The starting design is a 92-residue helical minibinder against an antirestriction protein from Burkholderiaceae. Its first helix lies along a helical face of the target, and its third helix meets a neighboring loop.

Target sequence: MQGESFLYDWASRLSPEYTRGYWHFFNLSNGGFYAAPEMKGPVEVVYPLNYYDGKMGVEAFGIVVTLYALCHMAEIYGDDRYIARYHALRAFALQHPEQAEIFRAID

Starting binder: DQRVLLRVQFQAQILLDRSKISMAEAPLEELEGMRQELRGQVREVVEQAKRENPEMRDALNALLPELLGDVDKLVDKYIAHKRAARARAAGQ

Predicted complex (target, then binder):
Amino acid sequence: MQGESFLYDWASRLSPEYTRGYWHFFNLSNGGFYAAPEMKGPVEVVYPLNYYDGKMGVEAFGIVVTLYALCHMAEIYGDDRYIARYHALRAFALQHPEQAEIFRAID
Amino acid sequence: DQRVLLRVQFQAQILLDRSKISMAEAPLEELEGMRQELRGQVREVVEQAKRENPEMRDALNALLPELLGDVDKLVDKYIAHKRAARARAAGQ
């Protein structure tokens, strides 16, 4: 499925520790979702375009990967549903215990 | 109605993300010009949205300063990092 390919590609780009495996999907009460890989944390995350090099839990890593994937798919497909889910997940991320690391990685 | 604001916010985010590649490659001296160009692009996105959605004019006008603030934060970050990199190179 194309959506899953975006998750795997972004996870590989963002973390040298990521290896292929199973992903778990989580629906949010605000209509958003995120996926997280089955791996052990903390996860090293590096994104030079945001000057980010740090570590975060697997759940936070999944949120970051999903935000990048949704943004990428929304741009390619021009579908308001991806845009809506991007903003919903971003709103959820603001309440996350690791919000500081998440936003340093995506901004 | 809320979809309009979300689309404009998303369009601005895409402009910012695309600019990161250019700013990473540009010399420090070009970044202020790139700031002004990016701010102009964000303004045009908002103006186009206002033309297409006149009923959203006040909300779109209120959104614009936030988007321009995001541009300025991004460019300021690139300026700071390029200044630091130049200082390190000069000290070596």

Nothing here is measured: the structures are computed, and each change is judged by how a model rates the resulting interface.

On binder helix 1, F10 sits in a pocket formed by target C71, A74, I83 and Y86. Around it, L6 rests against target H87, I14 leans on target E75, and R7 and R18 form salt bridges with target D80 and E75, respectively. Binder K20 joins K77, Y78 and H81 of helix 3 in holding the target's L49, N50 and Y51 loop. Each variant is built on the best design so far, the incumbent, and compared with it. Substitutions always refer to the binder.

F10Y+H81A adds a hydroxyl to the pocket phenylalanine and removes the histidine ring lying against target Y51. The variant is a far poorer predicted binder. The model cannot place it reliably, so no contacts show which substitution is responsible.

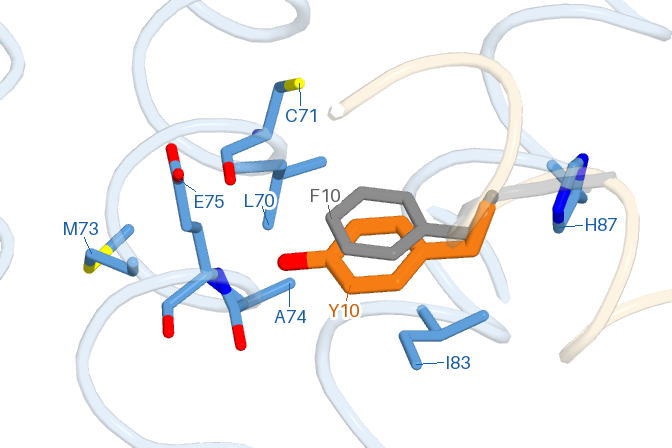
F10Y, overlaid on the earlier pose, with the old side chain in gray, the new one in orange and target residues including C71, A74 and I83 in blue. Only one of the repeated predictions is pictured each time, with dashes for its possible hydrogen bonds; the text counts only contacts that most of the models share.

Q13R replaces a helix 1 glutamine that only grazes target Y86 and R90. By the model, this design is more likely to bind, and it becomes the incumbent. R13 forms a salt bridge with target D107, which apparently outweighs having the target's positive R90 nearby. Binder Q9 also settles against target H87.

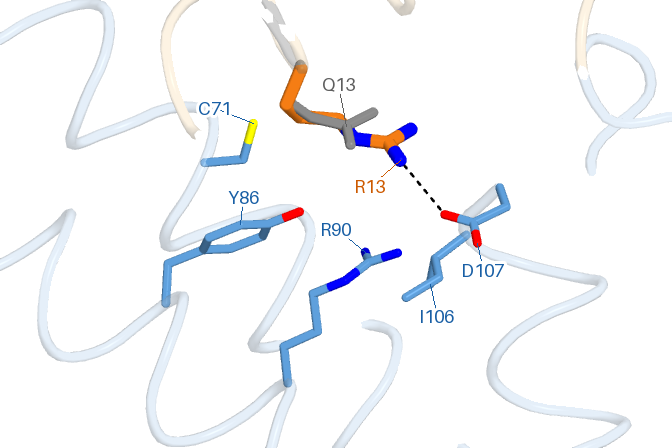
Q13R beside target Y86, R90 and D107.

F10W+K20L enlarges the pocket residue and replaces the lysine that touches target L49 and hydrogen-bonds to target N50. Binding becomes much less likely in the model, which finds no dependable pose. Tryptophan may crowd the pocket, and a leucine side chain cannot hydrogen-bond, but the two effects cannot be separated.

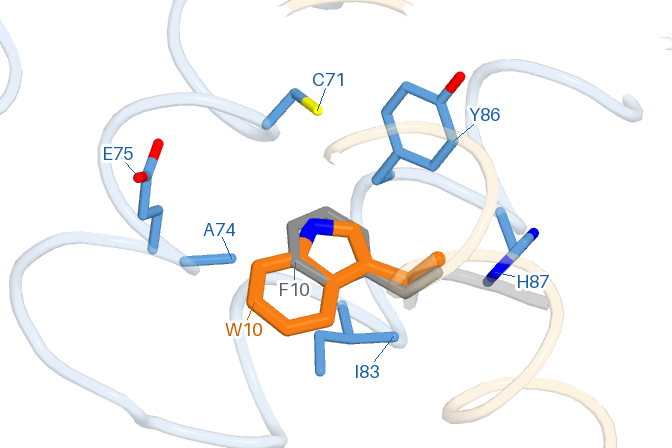
F10W among target C71, A74, I83 and Y86.

R18Q+K77E alters two positive residues: R18, paired with target E75, and K77, which touches target Y51 and hydrogen-bonds to the target backbone at N50 and D107. The result is a poorer predicted binder. Q18 and E77 hardly reach the target, and new hydrogen bonds from R13 to target Y86 and I106 seem not to cover the loss.

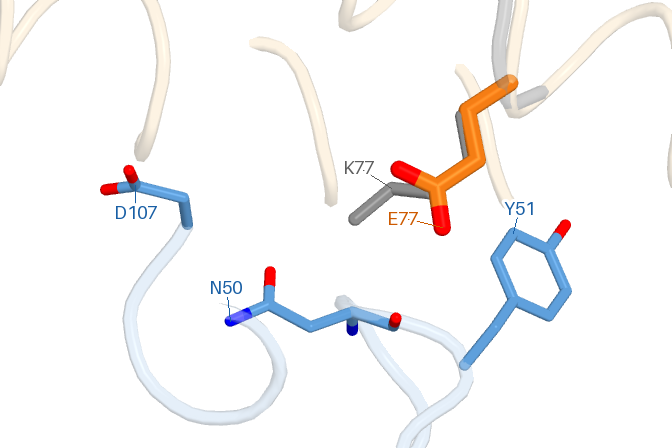
K77E near target N50, Y51 and D107.

R3H+F10Y combines the pocket tyrosine with a change at the start of helix 1, where R3 just brushes target D80. The model finds it about as likely to bind as the incumbent, which stays. H3 remains peripheral, while Y10 keeps the pocket contacts and adds a hydrogen bond to the backbone of target L70. Tyrosine can evidently fit, which casts suspicion on H81A in the first variant, although the backgrounds differ.

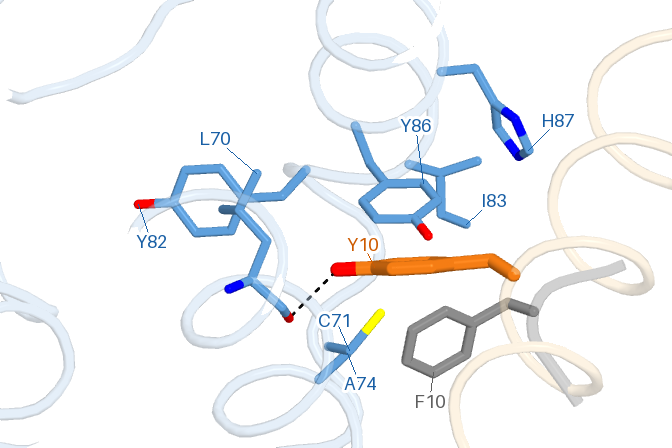
F10Y with target L70, C71, A74, I83 and Y86.

K77M+Y78W changes neighbors on helix 3. Both touch target Y51 and hydrogen-bond to the target backbone, K77 at N50 and D107, and Y78 at L49. This pair makes a much poorer predicted binder. M77 lies against target N50 and Y51, and W78 against target L49, but those hydrogen bonds are gone. Nonpolar contact seems a weak replacement for polar bonds to an exposed backbone.

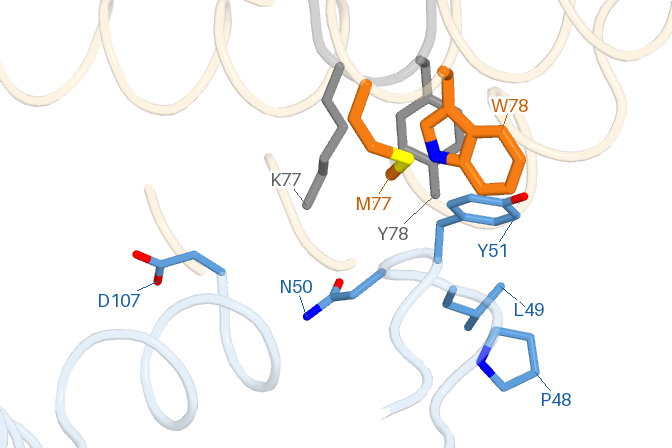
K77M+Y78W alongside target L49, N50, Y51 and D107.

K20E reverses the charge of the lysine beside target L49 and N50. That alone leaves the design far less likely to bind, by the model, with no trustworthy placement. Glutamate cannot donate a hydrogen bond as lysine does, and it may also be repelled by target D107.

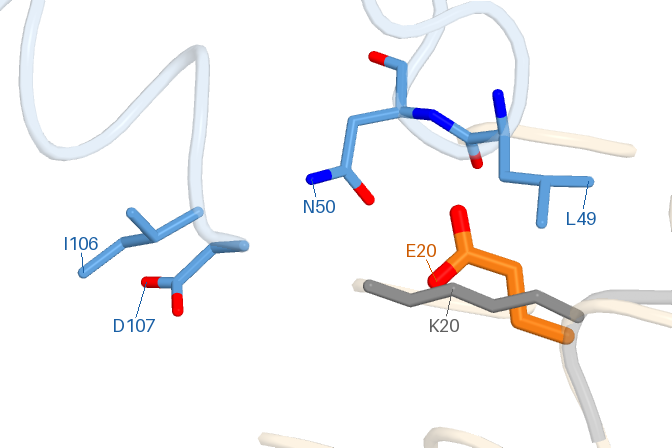
K20E, overlaid on the earlier pose, near target L49, N50, I106 and D107.

K77T+Y78L puts smaller side chains at the two helix 3 positions that bond to the target backbone. Predicted binding is poorer. T77 makes no lasting contact, and L78 touches target Y51 without bonding to target L49. Binder K20 gains a hydrogen bond to the backbone of target D107, but the lost bonds probably matter more.

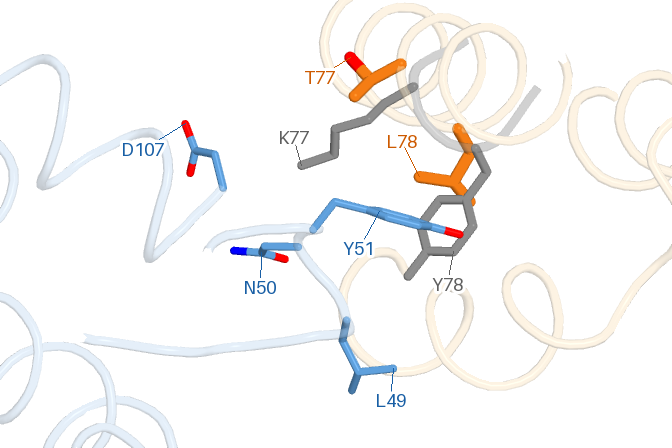
K77T+Y78L next to target L49, N50, Y51 and D107.

R3N+K20H replaces the arginine at the edge of target D80 and the lysine bonded to target N50. The model rates this a far poorer binder and cannot settle on a pose. Since R3 contributes little contact, the likelier cause is the shorter, mostly neutral histidine at position 20, though it is not tested alone.

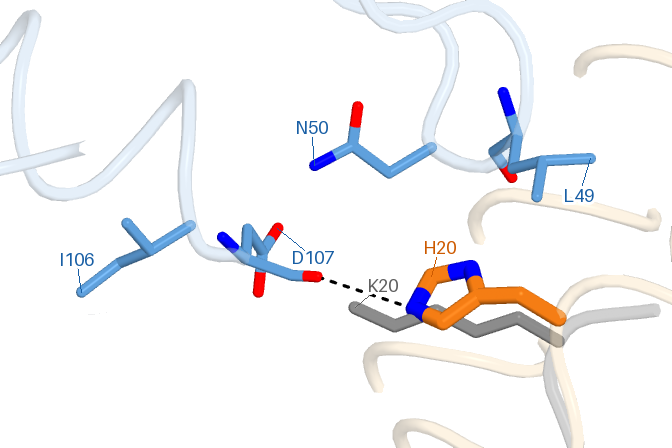
K20H facing target L49, N50, I106 and D107.

F10M+K20G swaps the pocket ring for a flexible chain and removes the side chain that meets target L49 and N50. This variant is less likely to bind, according to the model. M10 reaches the same pocket residues as phenylalanine, whereas G20 loses the bond to target N50, making glycine the more plausible liability. New contacts from A24 to target L49 and from K77 to target N50 do not appear to compensate.

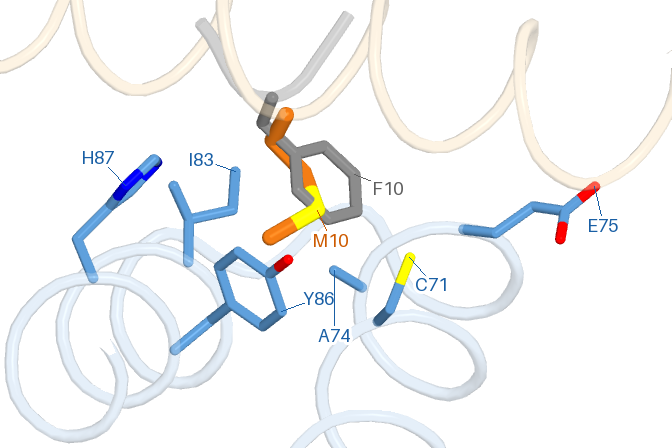
F10M amid target C71, A74, I83 and Y86.

Y78E replaces the tyrosine that rests on target Y51 and bonds to the backbone of target L49. It yields a poorer predicted binder. E78 both touches and hydrogen-bonds to target Y51, but the backbone bond disappears, suggesting that one hydrogen bond cannot simply stand in for another here.

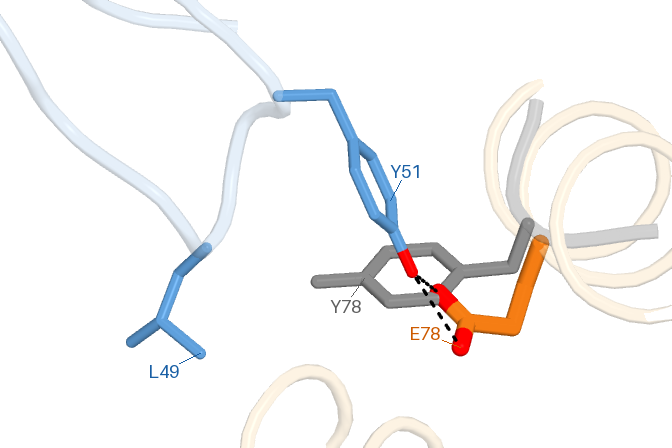
Y78E with target L49 and Y51.

F10M+Q41L pairs methionine in place of the pocket phenylalanine with a change on helix 2, where Q41 has no stable contact with the target. The combination is a better predicted binder, and both substitutions join Q13R in the incumbent. M10 keeps the pocket contacts and L41 stays off the interface. Meanwhile, R13 leans on target Y86, and K20 lies against target N50 and bonds to the backbone of target I106. Methionine may let the helix seat differently, or leucine may stabilize the binder's fold, so neither can take sole credit.

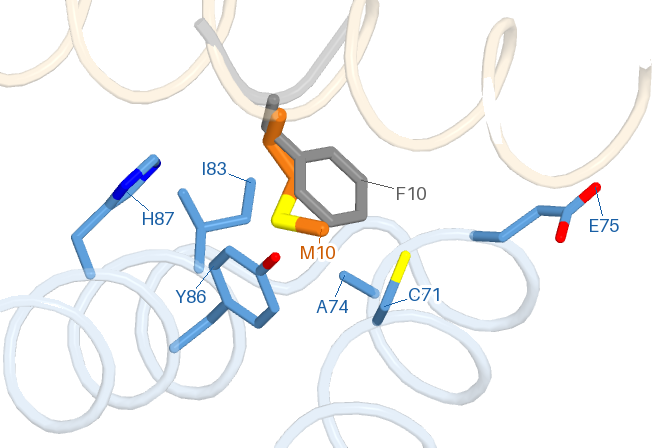
F10M surrounded by target C71, A74, I83, Y86 and H87.

R18M trades the arginine paired with target E75 for an uncharged chain. By the model, binding is less likely. M18 still touches that glutamate and I14 gains contact with target A74, so the missing salt bridge is the probable cost, consistent with R18Q+K77E.

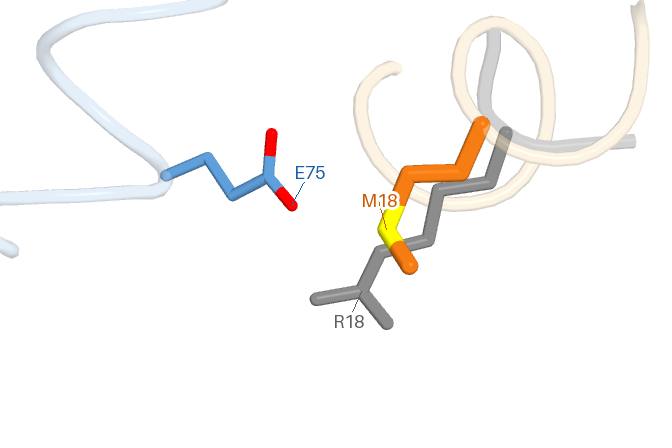
R18M opposite target E75.

M10F+I21E restores phenylalanine to the pocket and puts an acid on helix 1 where I21 skims target L49. The design comes out a poorer predicted binder. F10 fills the pocket and also touches target E75, while E21 stays marginal. R13 loses its contact with target Y86, and K20 shifts toward target L49, giving up its bond to target I106. That reversal fits a seating effect of methionine, but I21E could also be responsible.

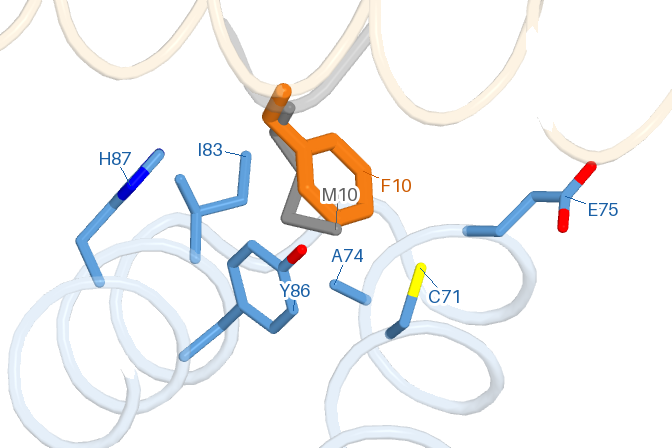
M10F among target C71, A74, E75, I83 and Y86.

R3M+A24V changes both ends of helix 1, where R3 scarcely meets target D80 and A24 touches target L49. The model finds this variant more likely to bind, and both substitutions are carried forward. M3 lies against target D80 and I83, and V24 reaches target Y51 as well as L49. R13 exchanges its contact with target Y86 for a bond to the backbone of target I106. Added nonpolar contact at either end could explain the gain.

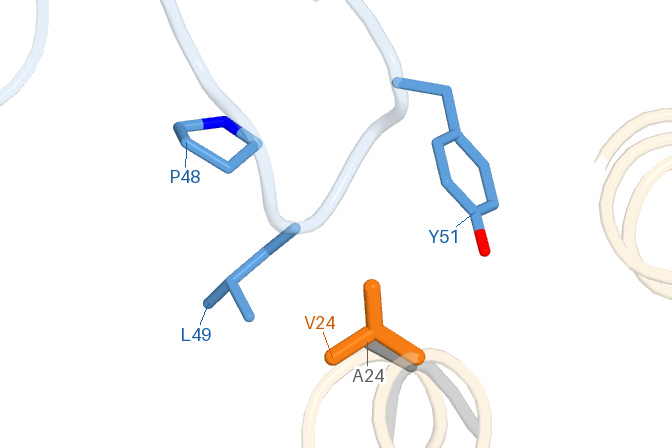
A24V beside target P48, L49 and Y51.

R13G+L74K removes the arginine that engages target I106 and D107 and adds a lysine on helix 3, where L74 lightly touches target N50 and D107. A poorer predicted binder results. K74 bonds to the backbone of target D107, but G13 makes no steady contact, and the bonds from K20 and K77 rearrange. The lost salt bridge is a likely cause, and glycine may also loosen the helix.

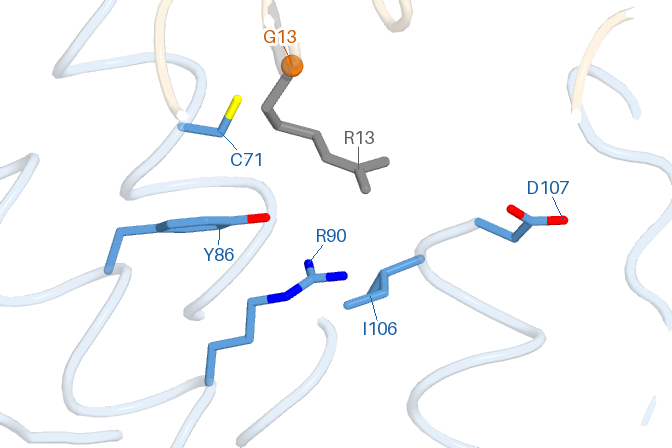
R13G near target Y86, R90, I106 and D107.

M10E+K82L puts a charge in place of the pocket methionine and replaces a helix 3 lysine that only grazes target Y51. Modelled binding is far less likely. E10 retains only target I83, L82 is out of contact, and both the bond from L6 to target H87 and the R13 salt bridge vanish. The probable reason is the cost of burying a carboxylate in a nonpolar pocket.

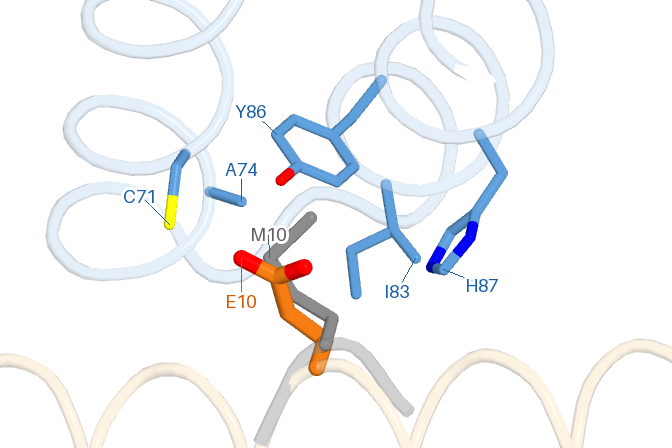
M10E with target C71, A74, I83 and Y86.

The best design overall carries R3M+F10M+Q13R+A24V+Q41L. It is a far better predicted binder than the start, with a confidently modelled interface.

Final binder: DQMVLLRVQMQARILLDRSKISMVEAPLEELEGMRQELRGLVREVVEQAKRENPEMRDALNALLPELLGDVDKLVDKYIAHKRAARARAAGQ

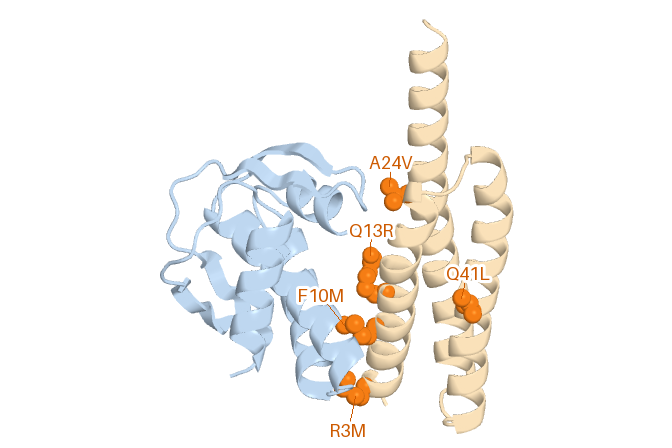
The final complex, with the target in pale blue, the binder in pale orange and side chains that differ from the start as orange spheres.

Against this target, the predictions favor a hydrophobic residue at binder position 10, in the pocket of target C71, A74, I83 and Y86. Methionine appears in the best design, and phenylalanine and tyrosine can also fit. Around the pocket, they favor arginines at 13 and 18 for target D107 and E75. Binder L6 and R7 hold target H87 and D80, though neither is varied. M3 and V24, favored as a pair, extend nonpolar contact at the ends of the helix.

At the target's L49 to Y51 loop, the predictions favor the hydrogen-bond donors K20, K77 and Y78, probably supported by the ring of H81. Every variant that replaces one of these fares worse, although only positions 20 and 78 are tested alone. The changes to avoid are acids at 20 or 78, probably also at 10 or 77, and any trade of these salt bridges or backbone hydrogen bonds for nonpolar contact alone.